# Fitting a nanobody to a putative transcriptional regulator

The surface covered by this nanobody was a patch of helices and connecting loops on a putative transcriptional regulator from Thermoanaerobacteraceae. It mixed hydrophobic side chains with asparagines, charged residues and exposed backbone.

Target sequence: MKNTKRINLIRIRKNNGLKVKDIANLLGISMSHYYKIEEGIRNPNLETSIKLSKILGSTIEELFSIDKLDDSSQKAV

Starting nanobody: QVQLQESGGGLVQAGGSLRLSCAASGSTSNIYRRGWYRQAPGKQRELVAHSDRDGFPLYADSVKGRFTISRDNAKNTVYLQMNSLKPEDTAVYYCNAISKIGSYDRERYWGQGTQVTVSS

Predicted structure:
């Protein structure tokens, strides 16, 4: 089964120069837990989402919106 | 462009304290994150502390309770107060700044590094 990978979150983290180890440590969660969030297997709770927004300099929408290339009409989220 | 200059490193005995400074100059208006990283010889660079503007300082577990990040906006300077230093804290410390240049794009800036050596 394939979950929706969070491509925007991953791109923004890498452009911040943060390894998974670094961001997981800043969030106070395990690397495995954080990796599952990036892979779309797990949803962040509100506290984690707010911390990510501050750490990465992005809105929650920028980090977690679904931007699928199979339908361009869905870009208005 | 942003230039970062660290200062305040040096040699200190275990249990001692140091305060690092990182002054930023240039086009700093889009900087939203300032942090400190460190790299010991033969090891990967690791994040030590991060600060967004003023409301959310985060620390690596290895330094939590011993290190404090703070800043002076008038001097465009970020500080790392390092207390209860241990030999394992010995590293080159780099300050870091990140600016937002688009929804997904970032510009990362690094200082040249300052050596911290903690003798036993």
């Amino acid at each position: 089964m394939k979950n929706t990978k969070r491509i925007n979150l991953i791109r923004i983290r890498k452009n911040n120069g943060l390894k998974v180890k670094d961001i997981a440590n800043l969030l106070g969660i395990s690397m495995s837990h954080y990796y599952k969030i990036e892979e779309g297997i797990r949803n962040p709770n509100l506290e984690t989402s707010i911390k990510l927004s501050k750490i990465l300099g992005s809105t929650i929408e920028e980090l977690f919106s679904i931007d699928k290339l199979d339908d361009s009409s869905q870009k208005a989220v | 462009q942003v230039q970062l200059q660290e200062s305040g490193g040096g040699l200190v005995q275990a249990g001692g304290s140091l305060r690092l400074s990182c002054a930023a100059s240039g086009s700093t208006s889009n900087i939203y994150r300032r942090g400190w990283y460190r790299q010991a010889p033969g090891k990967q660079r690791e994040l030590v502390a991060h600060s967004d503007r003023d409301g959310f300082p985060l620390y690596a577990d290895s330094v939590k309770g011993r290190f404090t990040i703070s800043r002076d906006n008038a001097k465009n300077t970020v500080y790392l107060q390092m207390n209860s230093l241990k030999p394992e804290d010995t590293a080159v410390y780099y300050c870091n700044a990140i600016s937002k240049i688009g929804s997904y794009d970032r510009e990362r800036y690094w200082g040249q590094g300052t050596q911290v050596t903690v003798s036993s």

Nothing was measured: all structures and binding outcomes came from a model. Numbering runs sequentially along each chain, without an antibody scheme. Each variant carried replacements in the nanobody and was compared with the incumbent, the best design up to then.

## R106A and R108L

Together, R106A and R108L in CDR3 lowered the predicted likelihood of binding. Binder R106 had hydrogen-bonded to target S58 and the backbone of L56 and G57, while binder R108 lay against target N16 and G17. Neither new side chain could donate hydrogen bonds, but without a reliable pose, the blame could not be divided.

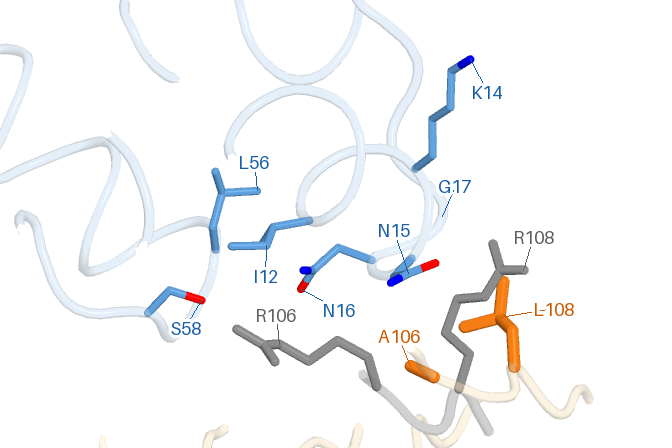
R106A and R108L near target N15, N16, G17, L56 and S58, with old side chains gray, new ones orange and target residues blue. Each close-up shows one of several predicted models, with close polar atoms joined by dashes; the text counts only contacts that most of the models share.

## Y32F

The model rated Y32F, in CDR1, about as likely to bind as the incumbent. Phenylalanine still rested on target L56 and G57 but lost tyrosine's hydrogen bonds to N16 and the L56 backbone. The hydroxyl apparently added little.

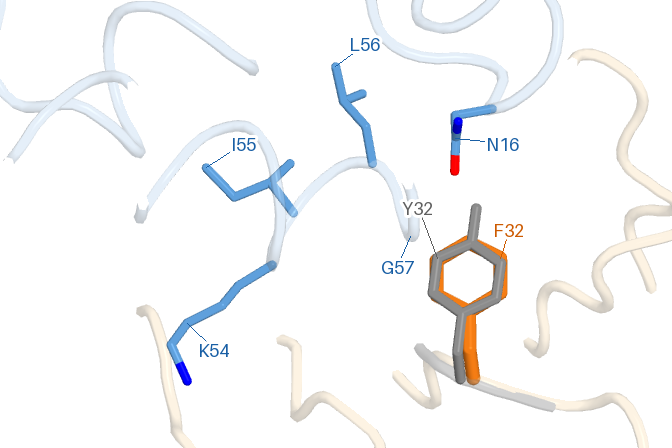
Y32F beside target N16, L56 and G57.

## F56D and I98V

With F56D in CDR2 and I98V in CDR3, binding became more likely by the model, and the variant took over as incumbent. Where phenylalanine had leaned on target K54, aspartate formed a salt bridge. Valine only grazed target N16, which gained a hydrogen bond from binder R33. Charge pairing was a plausible explanation, though neither replacement was tried alone.

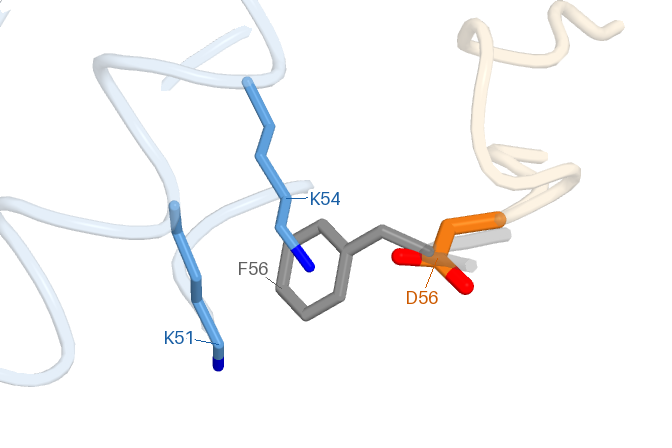
F56D with target K51 and K54.

## D105L

D105L in CDR3 was far less likely to bind, according to the model. Aspartate had formed a salt bridge with target R11, and the leucine variant found no dependable pose. A hydrophobic side chain probably suited these polar surroundings poorly.

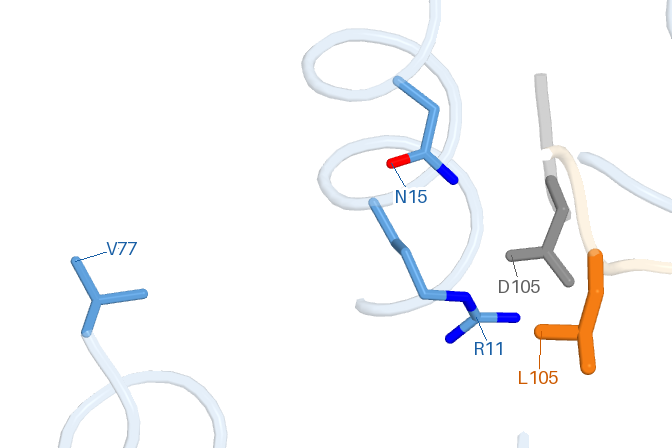
D105L near target R11 and N15.

## L58S and K100H

Pairing L58S in CDR2 with K100H in CDR3 sharply cut the modelled chance of binding. Binder L58 had only brushed target L26, whereas K100 had reached target E62 with a salt bridge and the G57 backbone with a hydrogen bond. Shorter, mostly neutral histidine was a likely culprit, but the pose was uncertain and serine may have contributed.

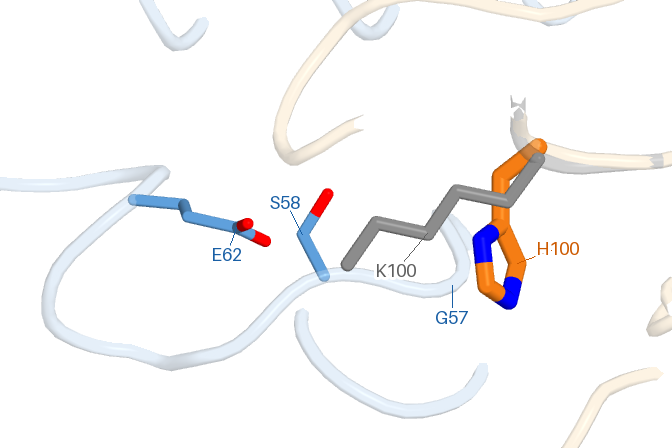
K100H laid onto the earlier design's pose, near target G57, S58 and E62.

## R106T

R106T left the nanobody less likely to bind in the model. Threonine presumably could not reproduce arginine's long reach past target N15 to L56, G57 and S58, although no trustworthy pose emerged to confirm this.

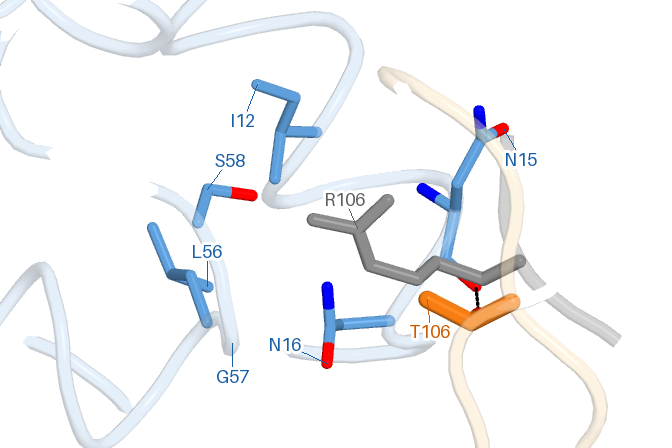
R106T with target N15, L56, G57 and S58.

## R108P

Predicted binding was less likely with R108P. Arginine's packing on target N16 and G17 gave way to a faint touch on N15, and binder S103 lost its hydrogen bond to target E62. Proline's rigid backbone may have distorted CDR3.

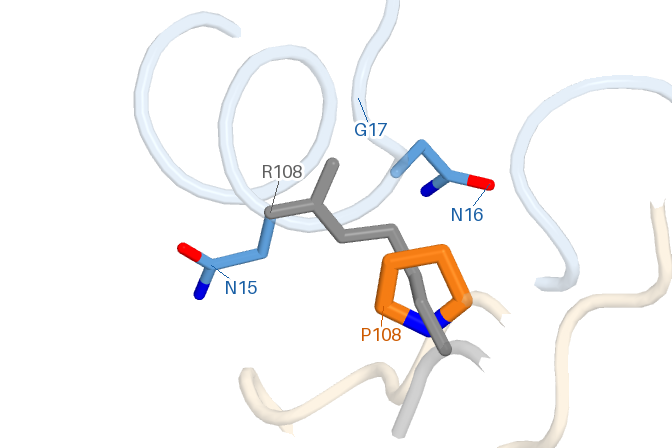
R108P beside target N15, N16 and G17.

## R33T

R33T in CDR1 raised the predicted likelihood of binding and joined the incumbent. Arginine had hydrogen-bonded to target N16 and touched L18, while threonine made no lasting contact. However, binder D52 now packed against target K54, and binder R53 gained hydrogen bonds to target S53 and the K54 backbone. Removing a bulky residue may have let CDR2 settle closer.

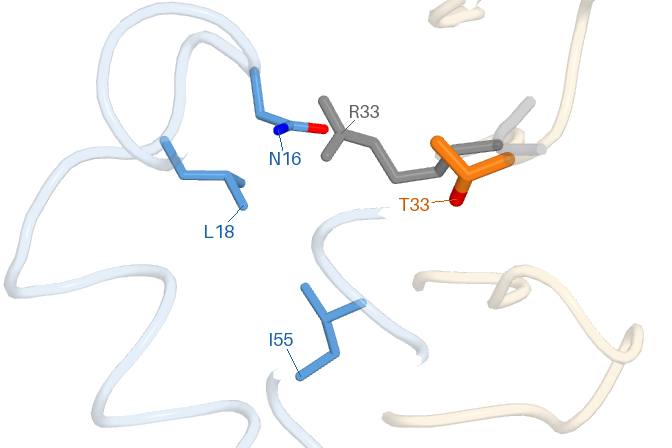
R33T near target N16, L18 and I55.

## V98D

By the model, V98D was much less likely to bind. Valine had scarcely met target N16, so lost contact hardly explained the drop or the lack of a clear pose. A charge at the base of CDR3 may have unsettled the loop.

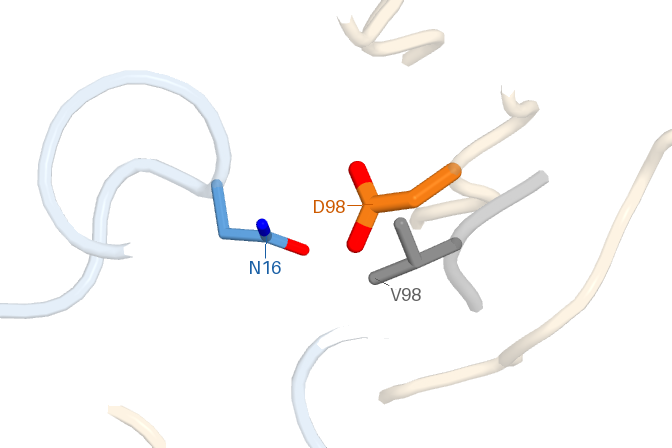
V98D next to target N16.

## R108N

R108N left the modelled chance of binding essentially unchanged, and the incumbent stayed. Asparagine kept the hydrogen bond that arginine by then made to the target's N15 backbone, but gave up the packing on N16 and G17. Binder R53 also lost a bond to the target's S58 backbone. Arginine's charge and length seemed dispensable here.

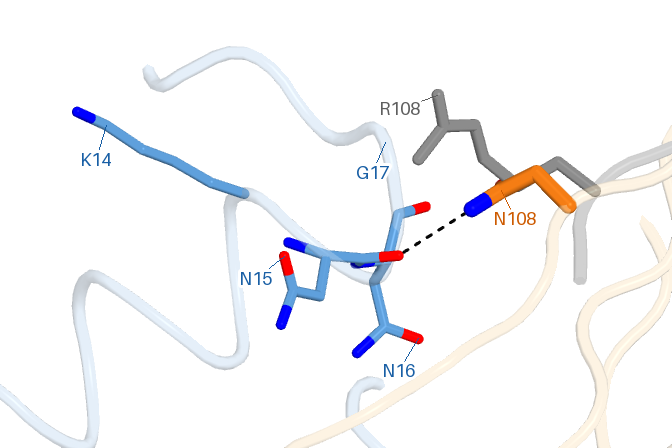
R108N with target N15, N16 and G17.

## V98L and D105F

The combination of V98L and D105F was far less likely to bind in the prediction, with no convincing pose. Both original residues were then marginal contacts, V98 with target N16 and D105 with target N15, so contacts explained little. The result echoed D105L, though the larger leucine at binder position 98 could also have mattered.

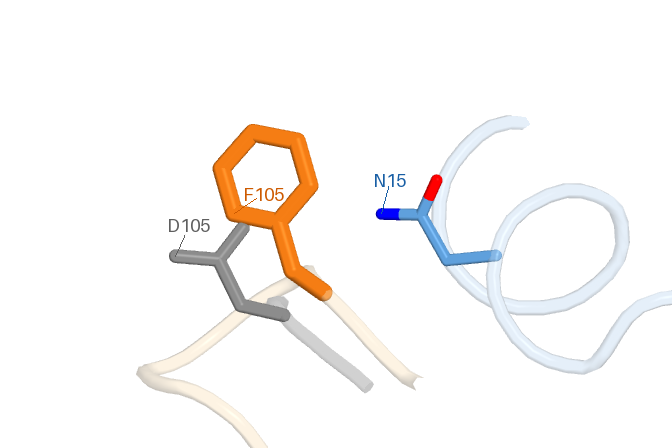
D105F beside target N15.

## D52Q and R106H

The predicted likelihood of binding fell steeply with D52Q in CDR2 and R106H. Binder D52 had sat against target K54, and R106 had held its hydrogen bonds to target L56, G57 and S58. Histidine lacked arginine's reach, consistent with R106T, but the unresolved pose left glutamine's share unknown.

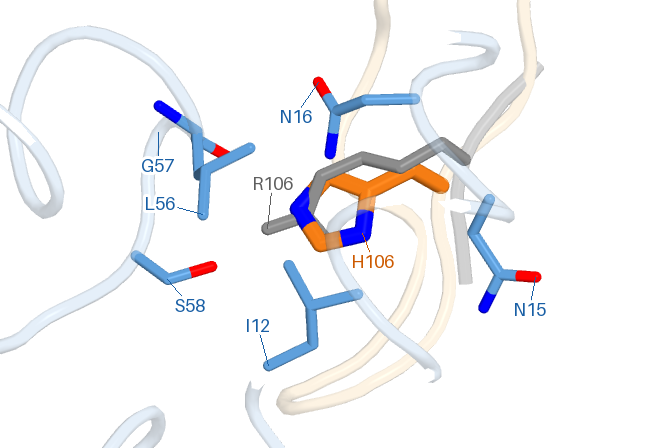
R106H near target N15, L56, G57 and S58.

## Y32N

Y32N made the nanobody far more likely to bind by the model, and became part of the incumbent. Asparagine traded tyrosine's contacts with target N16 and L56 for a hydrogen bond to the G57 backbone, still packing on G57. Binder H50 gained a bond to the target's I55 backbone and binder R53 settled against G57, although the bonds from binder R53 to target S53 and from binder K100 to target G57 disappeared. A compact polar residue apparently fitted this loop better than either aromatic ring.

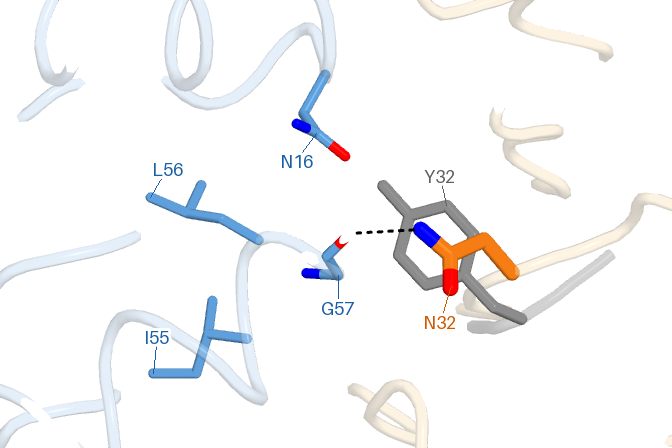
Y32N with target N16, I55, L56 and G57.

## E107R

The model saw no real change in the chance of binding with E107R, which was not kept. Neither side chain at this CDR3 position made a stable target contact, which probably explained why reversing the charge mattered so little.

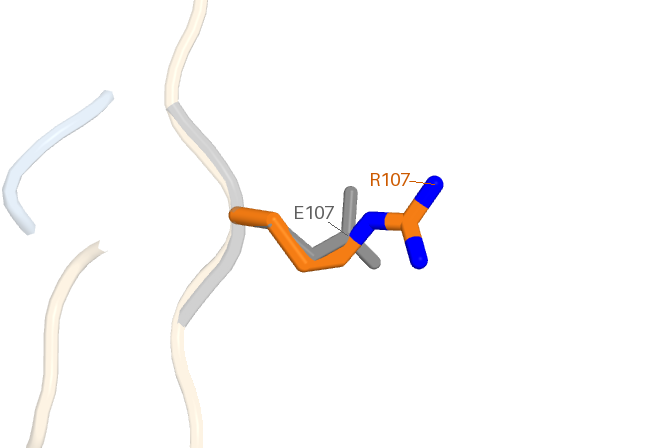
E107R, with no target residue close enough to be drawn.

## S103M and R108S

Combining S103M and R108S in CDR3 made predicted binding much less likely. Methionine still touched target E62 but lost serine's hydrogen bond. At binder position 108, serine lost the bond to the target's N15 backbone and barely reached N15 and N16. Binder L58 also slipped off target L26. Either replacement, or both, could have been responsible.

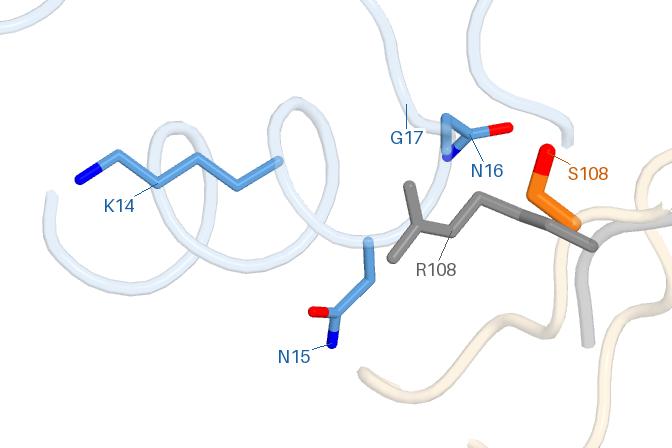
R108S near target N15, N16 and G17.

## N32D

N32D was less likely to bind than the incumbent, by the model. Aspartate only skimmed target G57 and lost the hydrogen bond to its backbone, although binder K100 regained one there. Since aspartate resembles asparagine in size, its charge or lack of a side-chain donor probably caused the decline.

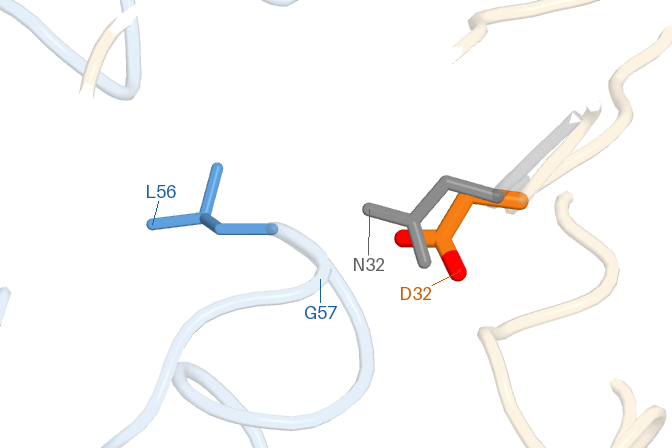
N32D beside target L56 and G57.

## Y104N

With Y104N in CDR3, the predicted chance of binding held roughly level, so tyrosine remained. Asparagine lost contact with target N8 but preserved the packing on R11 and I12 and the backbone hydrogen bond with N15. The ring seemed unnecessary.

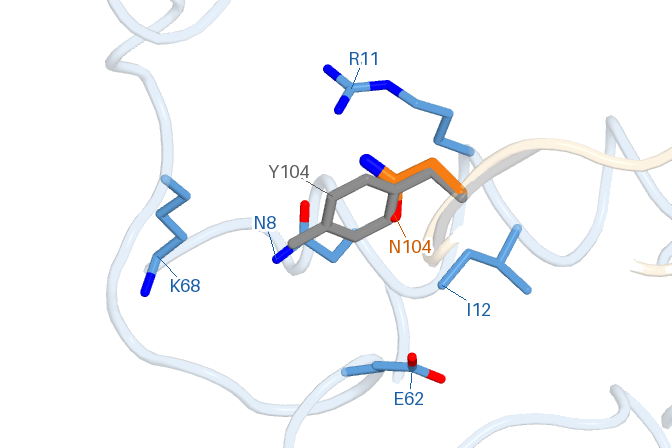
Y104N with target N8, R11 and I12.

## The final design

The best design overall carried Y32N, R33T, F56D and I98V. The model found it far more likely to bind than the starting nanobody and was confident in its interface.

Final nanobody: QVQLQESGGGLVQAGGSLRLSCAASGSTSNINTRGWYRQAPGKQRELVAHSDRDGDPLYADSVKGRFTISRDNAKNTVYLQMNSLKPEDTAVYYCNAVSKIGSYDRERYWGQGTQVTVSS

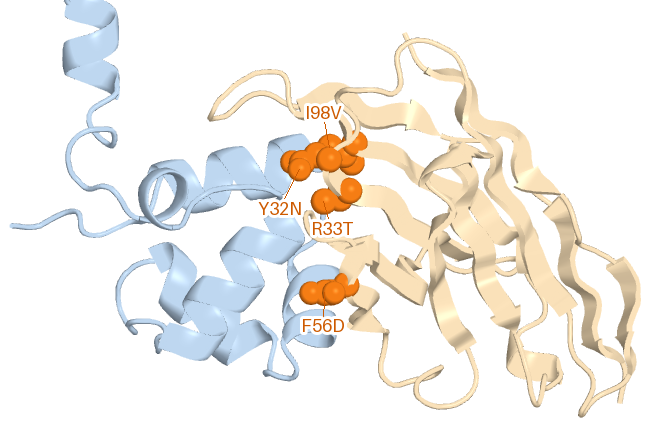
The whole final complex, with the target pale blue, the binder pale orange and side chains that differ from the start as orange spheres.

## What this target wants

The predictions favored hydrogen bonds to the target's exposed backbone from K54 to S58. Binder position 32 did best with a small neutral amide, and position 106 with a long arginine, while binder H50 and R53 supplied further bonds. At binder position 33, threonine beat arginine despite making fewer contacts.

Around that core, the favored design met target K54 with aspartates at binder positions 54 and 56, and target E62 with binder K100 and S103. Binder L47, H50 and L58 covered target L26. These roles rested on modelled contacts and paired replacements, so they were less certain. Binder positions 104 and 108 tolerated asparagine, which retained their hydrogen bonds with target N15.

The predictions argued against shortening binder R106, introducing aspartate at binder positions 32 or 98, and placing a hydrophobic residue at 105 or proline at 108.